# Minibinder designs against a nucleotide pyrophosphohydrolase

The target is a nucleotide pyrophosphohydrolase from an Acidobacteriota bacterium.

Target sequence: MSLLPLTPPQSSDSNTNWRDLYRAALLELDPSKLAQRVAEAESAVTAKANELFRNGDGNSEESEDLSDALYALQALRSVLKHASTTVDKPNDMEVA

Starting binder sequence: DDEIVEKLDELVEQIEKRKGKNRNPEIDRIVEIFLILVEQIYPRARSRFFLEVLIELVETVLEKLDESA

Predicted complex (target, then binder):
């Protein structure tokens, strides 16, 4: 299996694939999985945006959605770094 | 679309009211992640798709907060 189970490999659902990865990244509350989810989502978003640009659909609603998704994923990655740094010091809380 | 924005605003307000009342650091971390996401995403990304995903996130966070309260 590549990045995802391709159980529903539907051609018209290409934008659903990047949307699914985006949703998975936002809803992933496990910081160890979150970085991977974000990377997968960013890759899919970038690939779809390039596809739309090549096809001349750069003004479409989907193109705007992809730009917003990339921004959100970068914000999520930033939050992940801060959250992981805070959690990486459980020894600082040895006093109950 | 106004319904989605209004829903998100309500949920964010509810999280803000509960922020800092929780003693569980994992829940506090989740709340912090969400608030930063909303703060960074909301001014730029207002499409229906992203607001719907943010609402799902916020509802999940509120469930965690309510469980801890």
């Amino acid at each position: 299996m590549s990045l995802l189970p391709l159980t529903p490999p539907q051609s018209s659902d290409s934008n659903t694939n990047w949307r699914d990865l985006y949703r998975a990244a936002l809803l992933e509350l496990d910081p160890s999985k979150l970085a991977q989810r974000v990377a997968e989502a960013e890759s899919a978003v970038t690939a779809k945006a390039n596809e739309l640009f090549r096809n001349g659909d750069g003004n479409s609603e989907e193109s705007e959605d992809l730009s917003d998704a990339l921004y959100a994923l970068q914000a999520l990655r930033s939050v992940l770094k801060h959250a992981s740094t805070t959690v990486d010091k459980p020894n600082d809380m040895e006093v109950a | 679309d106004d319904e989605i924005v209004e829903k998100l605003d309500e949920l964010v307000e509810q999280i803000e009211k509960r922020k800092g009342k929780n003693r569980n650091p994992e829940i506090d971390r989740i709340v912090e992640i969400f608030l930063i996401l909303v703060e960074q995403i909301y001014p730029r990304a207002r499409s229906r798709f992203f607001l719907e995903v943010l609402i799902e996130l916020v509802e999940t966070v509120l469930e965690k907060l309510d469980e801890s309260a």

All structures and binding outcomes here are computed predictions, not experimental measurements.

## 1. Position 45

Mutating A to F at position 45 of the binder probably improves binding. In the loop between helices 2 and 3, alanine only grazes target D68, whereas phenylalanine rests against target A72, likely burying more nonpolar surface. This design becomes the template for subsequent mutations.

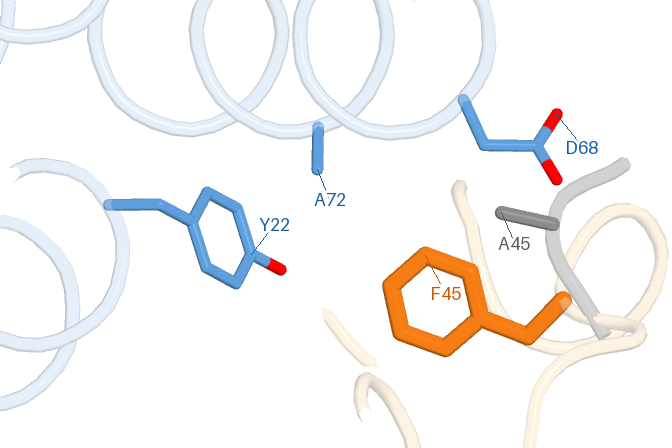
A to F at position 45 near target Y22, D68 and A72, with the old side chain gray, the new one orange and target residues blue. Dashes in these pictures mark polar contacts in a single prediction; the text follows the consensus of the predictions, so the two can differ.

## 2. Positions 30, 37, 44 and 64

Together, I to Y at position 30, L to I at 37, R to V at 44 and K to R at 64 are predicted to strongly disfavor binding. In the template, binder L37 meets target L76 and binder R44 meets target Y71, while positions 30 and 64 flank target L29. The variant cannot be placed reliably, so the cause is unresolved and the template stays.

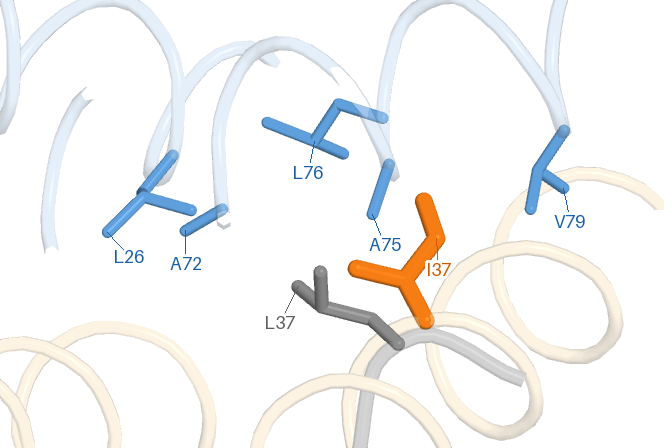
L to I at position 37, with target L26, A72, A75, L76 and V79.

## 3. Positions 38, 44 and 57

Combining V to I at position 38, R to P at 44 and L to V at 57 appears to compromise predicted binding. Position 38 stays off the interface, and proline gives up the loop's contact with target Y71. That loss may outweigh new contacts from binder V57 to target L26 and binder F34 to target L29. The mutations are dropped.

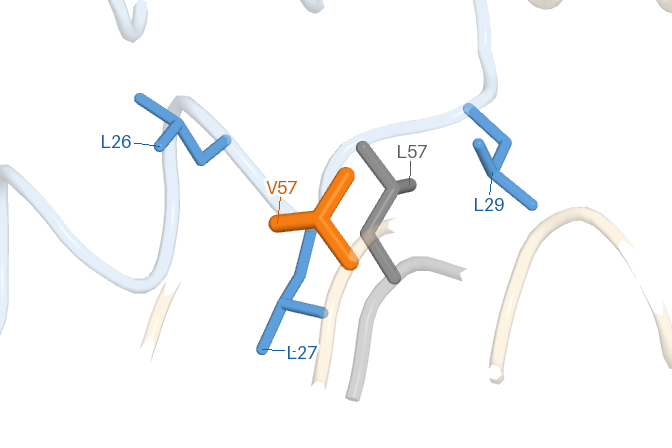
L to V at position 57, with target L26, L27 and L29.

## 4. Position 30

Benchmarked against the template, I to M at position 30 ranks about equally for predicted binding. The longer, flexible side chain in helix 2 settles against target L29, which isoleucine only brushes, but this alone seems insufficient. The template is unchanged.

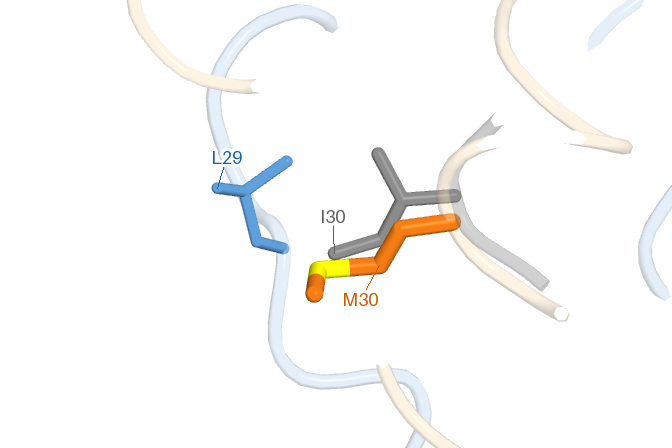
I to M at position 30, beside target L29.

## 5. Positions 40, 44, 50 and 53

With Q to Y at position 40, R to K at 44, F to D at 50 and V to I at 53, the design is expected to bind less tightly than the template. No dependable complex emerges. Binder F50 had lain against target W18, Y22, D65, D68 and A69, so aspartate there could be repelled by the two acids, although the other mutations may contribute. None is kept.

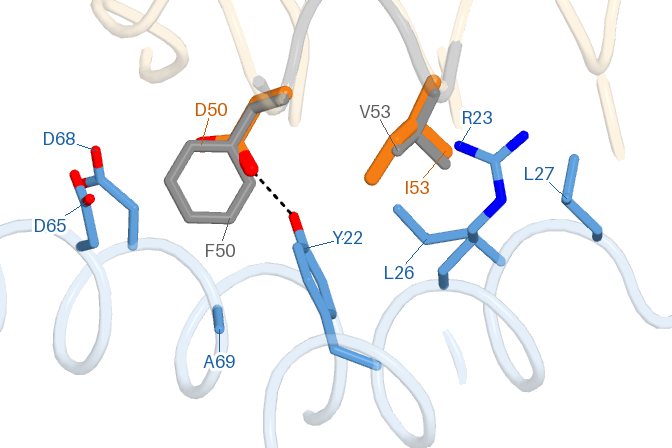
F to D at position 50 and V to I at 53, with target Y22, R23, L26, D65 and D68.

## 6. Positions 30, 45, 49 and 53

Mutating I to F at position 30, F to M at 45, F to L at 49 and V to M at 53 probably impairs binding. Two rings disappear: binder F45 from target A72, and binder F49 from target R19 and Y22. The replacements remain hydrophobic, hinting that shape matters, but the variant's placement is uncertain. The template stands.

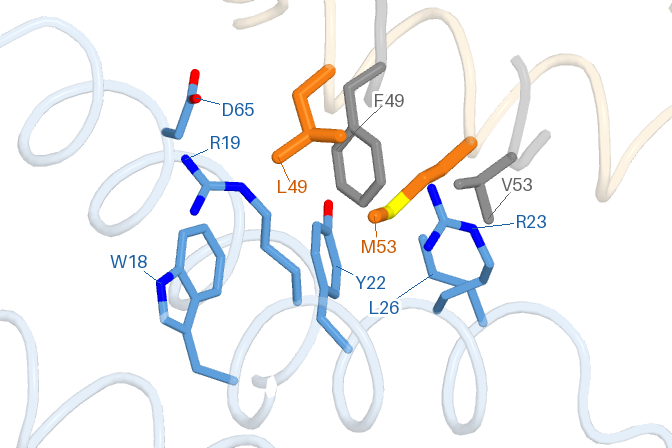
V to M at position 53 and F to L at 49, with target W18, R19, Y22 and L26.

## 7. Positions 29, 33 and 57

Within the binding region, R to Y at position 29, I to Y at 33 and L to P at 57 are predicted to strongly disfavor binding. The original residues touch target A83, V79 and L27, respectively. Tyrosines may crowd the interface and proline may disrupt helix 3, though no reliable structure supports either explanation. The design is discarded.

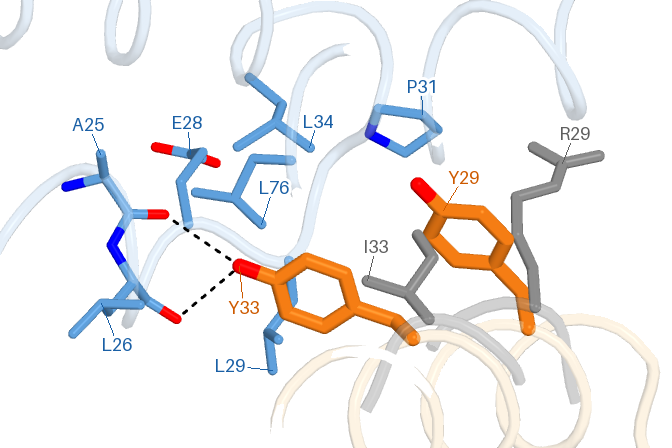
I to Y at position 33 and R to Y at 29, with target L26, L29, P31 and L76.

## 8. Positions 45, 47 and 49

The combination of F to T at position 45, S to L at 47 and F to L at 49 appears to compromise predicted binding severely. As in design 6, both rings go and the binder's position becomes uncertain. Leucine at 47 also cannot offer a side-chain hydrogen bond to nearby target D65. The template stays.

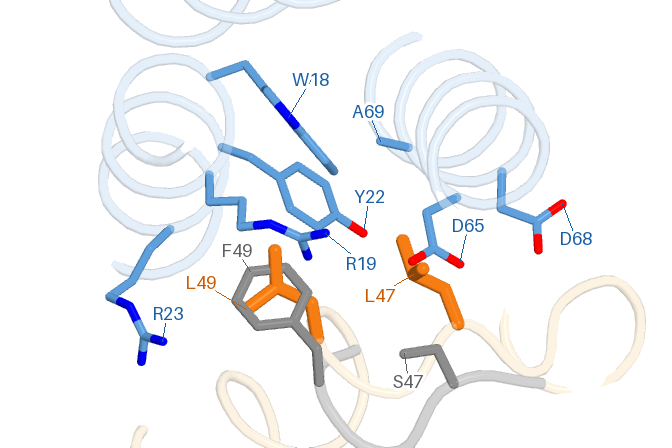
F to L at position 49 and S to L at 47, with target W18, R19, Y22 and D65.

## 9. Positions 30 and 34

Against the template, I to M at position 30 with F to K at 34 ranks higher for predicted binding. Binder F34 had no persistent contact, whereas lysine hydrogen-bonds to the backbone of target L26 and E28, where a helix ends and carbonyls are likely available. Binder M30 meets target L29, P31 and L34, and binder I33 gains target L80 and A83. Since methionine alone was neutral, the lysine probably matters, perhaps in partnership with it. This becomes the template.

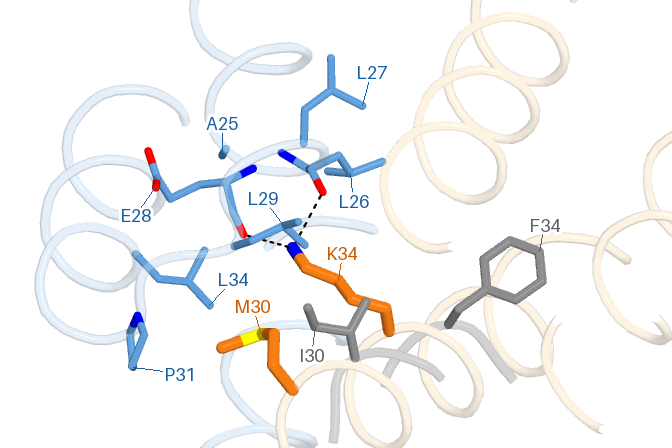
F to K at position 34 and I to M at 30, with target L26, E28, L29, P31 and L34.

## 10. Positions 44, 49, 53 and 57

With R to P at position 44, F to I at 49, V to H at 53 and L to F at 57, the design is expected to bind far less tightly. Proline forfeits a salt bridge to target D68, and the other mutations reshape the face of helix 3 that meets target Y22, L26 and L27. Without a trustworthy complex, their effects are inseparable. None is retained.

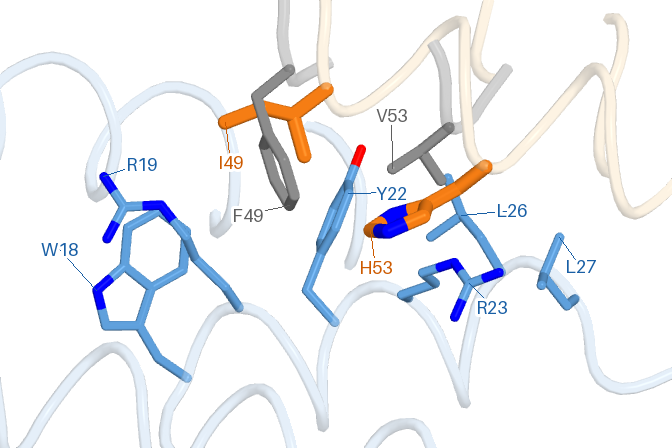
V to H at position 53 and F to I at 49, overlaid on the template's pose, with target R19, Y22, R23 and L26.

## 11. Positions 49, 50 and 56

Mutating F to L at position 49, F to Y at 50 and E to K at 56 probably impairs binding severely. Binder E56 had formed a salt bridge with target R23, which lysine would likely repel. Both neighboring phenylalanines against target Y22 also change, and the docking is unreliable. The template stands.

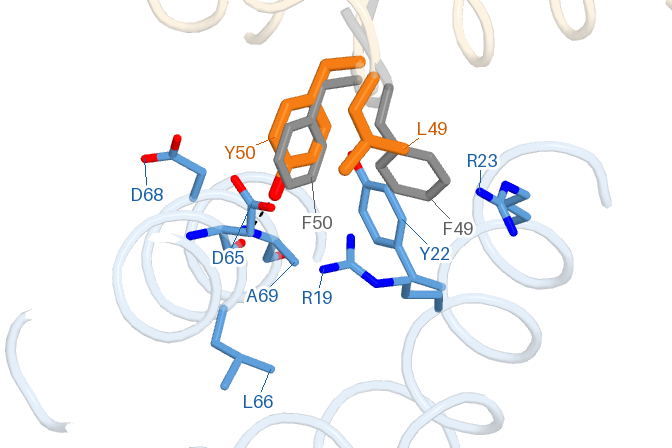
F to Y at position 50 and F to L at 49, with target R19, Y22, D65 and D68.

## 12. Position 50

Within the binding region, F to A at position 50 has a roughly neutral predicted influence. Alanine surrenders the ring's broad contacts, only skimming target Y22 and D68, and binder L57 leaves target L27. New hydrogen bonds may compensate: binder Q40 to target Y71, binder R46 to target D68, and binder S47 to target D65. The template keeps F50.

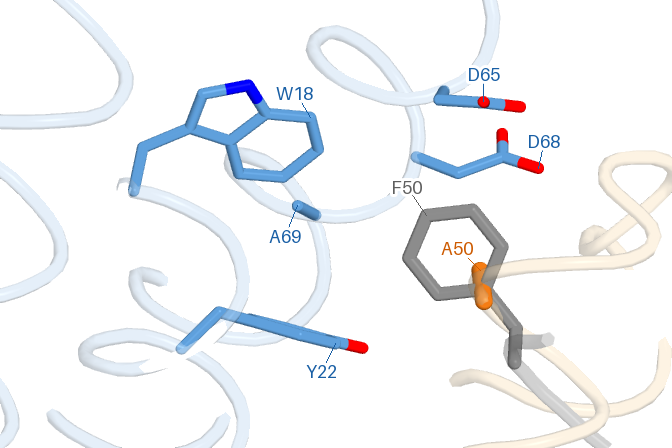
F to A at position 50, with target W18, Y22, D65, D68 and A69.

## 13. Position 36

In the predictions, I to E at position 36 appears to be neutral. Both side chains lean from helix 2 onto target V79, suggesting a peripheral site where glutamate's charge can remain in water. The template keeps isoleucine.

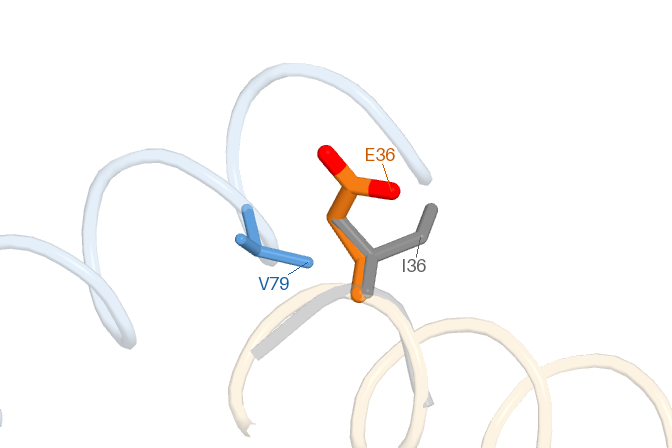
I to E at position 36, beside target V79.

## 14. Positions 31, 41 and 50

Compared with the template, V to A at position 31, I to V at 41 and F to A at 50 rank higher for predicted binding. Position 31 is off the interface, and binder V41 preserves contact with target Y71 and A72. Binder R46 and S47 again hydrogen-bond to target D68 and D65, with R46 also reaching target E64. Alanine at 50 was neutral alone, so the gain seems to need at least one other mutation. All three enter the template.

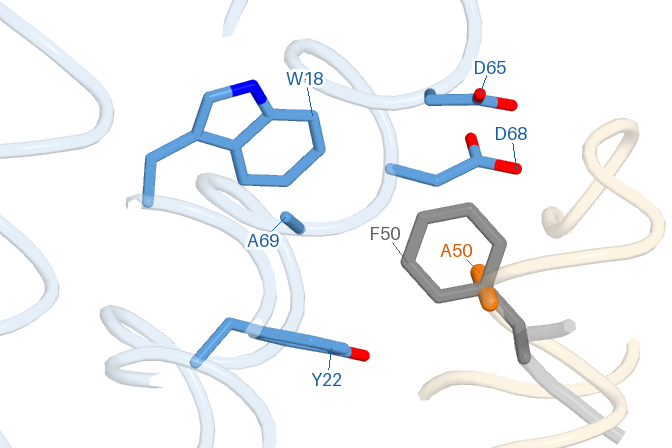
F to A at position 50, with target W18, Y22, D65, D68 and A69.

## 15. Positions 1, 43, 44 and 57

With D to S at position 1, P to G at 43, R to P at 44 and L to V at 57, the design is expected to bind more tightly. Positions 1 and 43 make no lasting contact. Binder P44 and F45 both meet target Y71, binder V57 spans target L26 and L27, and binder L37 gains target L26, although binder T60 leaves target L29. The same proline and valine accompanied a loss in design 3; the adjacent glycine or the intervening mutations may accommodate them here. This becomes the template.

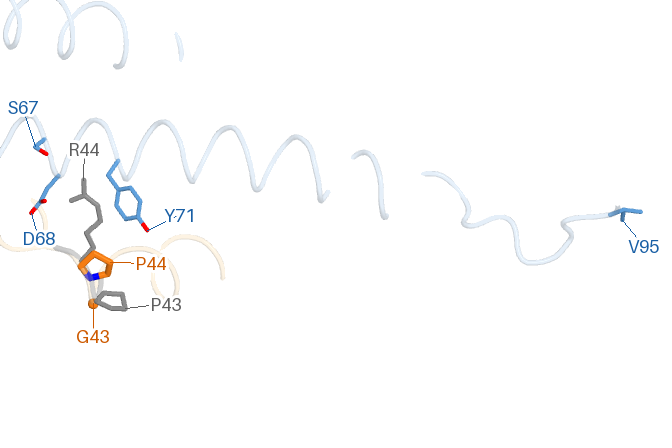
R to P at position 44 and P to G at 43, with target S67, D68 and Y71.

## 16. Positions 46, 50 and 53

Mutating R to Y at position 46, A to K at 50 and V to K at 53 probably impairs binding severely. Binder R46 had contacted target E64 and D68, while binder V53 nestled among target Y22, R23 and L26. Lysine at 53 could bury a charge beside that arginine, but the modelled complex is too uncertain to tell. The template stays.

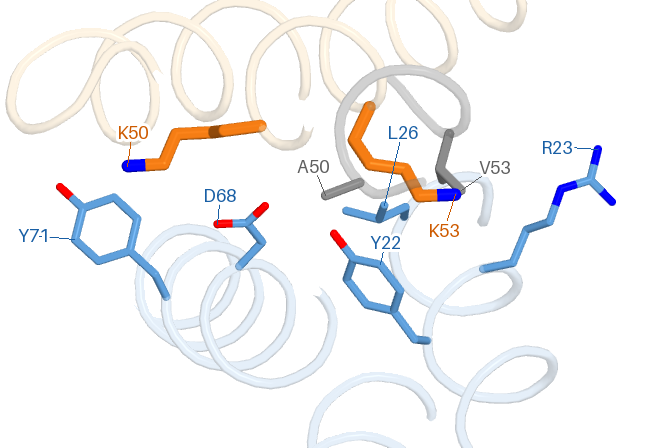
V to K at position 53 and A to K at 50, with target Y22, R23, L26 and D68.

## 17. Positions 33, 49 and 64

Within the binding region, I to V at position 33, F to E at 49 and K to E at 64 are predicted to strongly disfavor binding. Binder E49 forms a salt bridge with target R19 but loses target W18 and Y22 and sits near the like-charged target D65. Binder V33 no longer reaches target A83, while position 64 still touches target L29. Lost aromatic contact and repulsion plausibly dominate. The design is discarded.

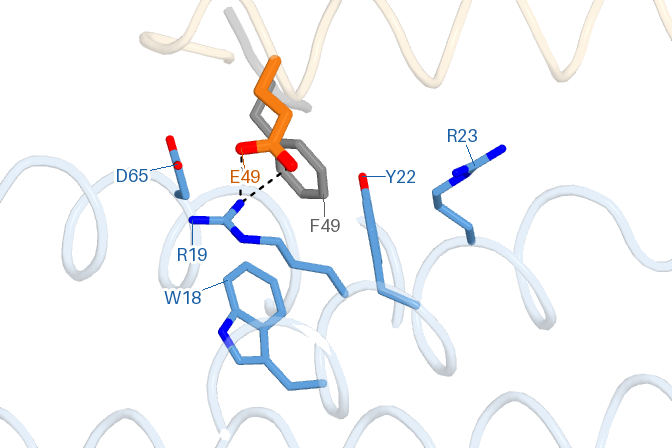
F to E at position 49, with target W18, R19, Y22 and D65.

## 18. Positions 13 and 60

Combining E to R at position 13 with T to S at 60 appears to be neutral for predicted binding. Position 13, in helix 1, does not engage the target, and either residue at 60 only brushes target L27 and L29. The template is unchanged.

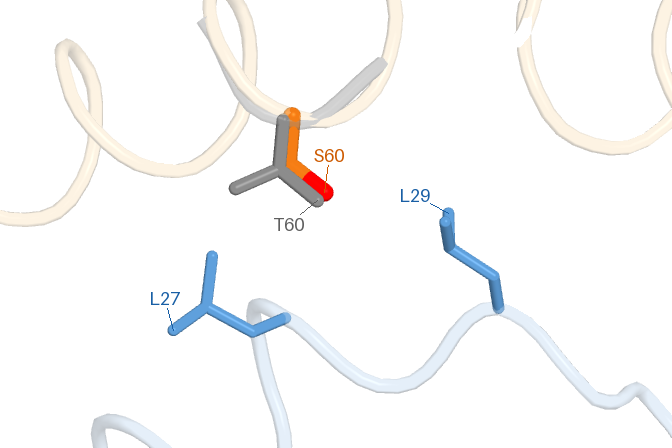
T to S at position 60, with target L27 and L29.

## Final design and target preferences

Design 15 is the best overall, with a confidently modelled interface and far better predicted binding than the starting binder.

Final binder sequence: SDEIVEKLDELVEQIEKRKGKNRNPEIDRMAEIKLILVEQVYGPFRSRFALEVLIEVVETVLEKLDESA

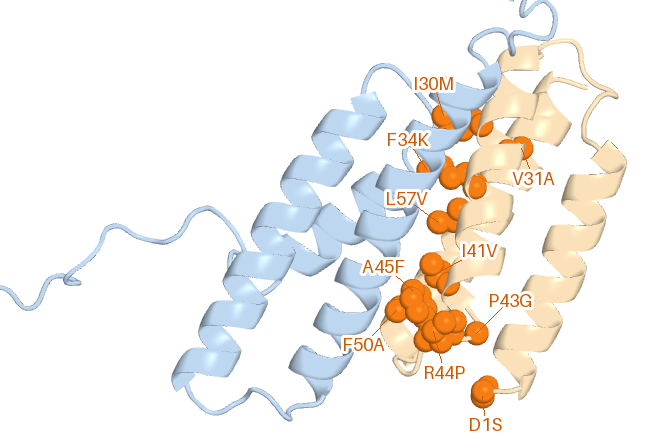
The final complex, with the target pale blue, the binder pale orange and side chains that differ from the start as orange spheres.

The predictions favor a largely nonpolar face on binder helices 2 and 3. Binder M30, I33, L37, V41, V53 and V57 cover a surface that includes target L26, L27, L29, A72, L76 and V79. Aromatic rings suit binder position 45, against target Y71 and A72, and apparently position 49, against target W18 and Y22.

Around this core, the favored designs place binder K34 at the backbone of target L26 and E28, binder E56 opposite target R23, and the loop's R46 and S47 along target E64, D65 and D68. Binder position 50 accepts alanine, and position 36 accepts glutamate.

The predictions argue against replacing F49, enlarging or charging V53, reversing the charge at 56, putting proline inside helix 3, or bringing acids near target D65 and D68. These cautions come from combined mutations, so each is provisional.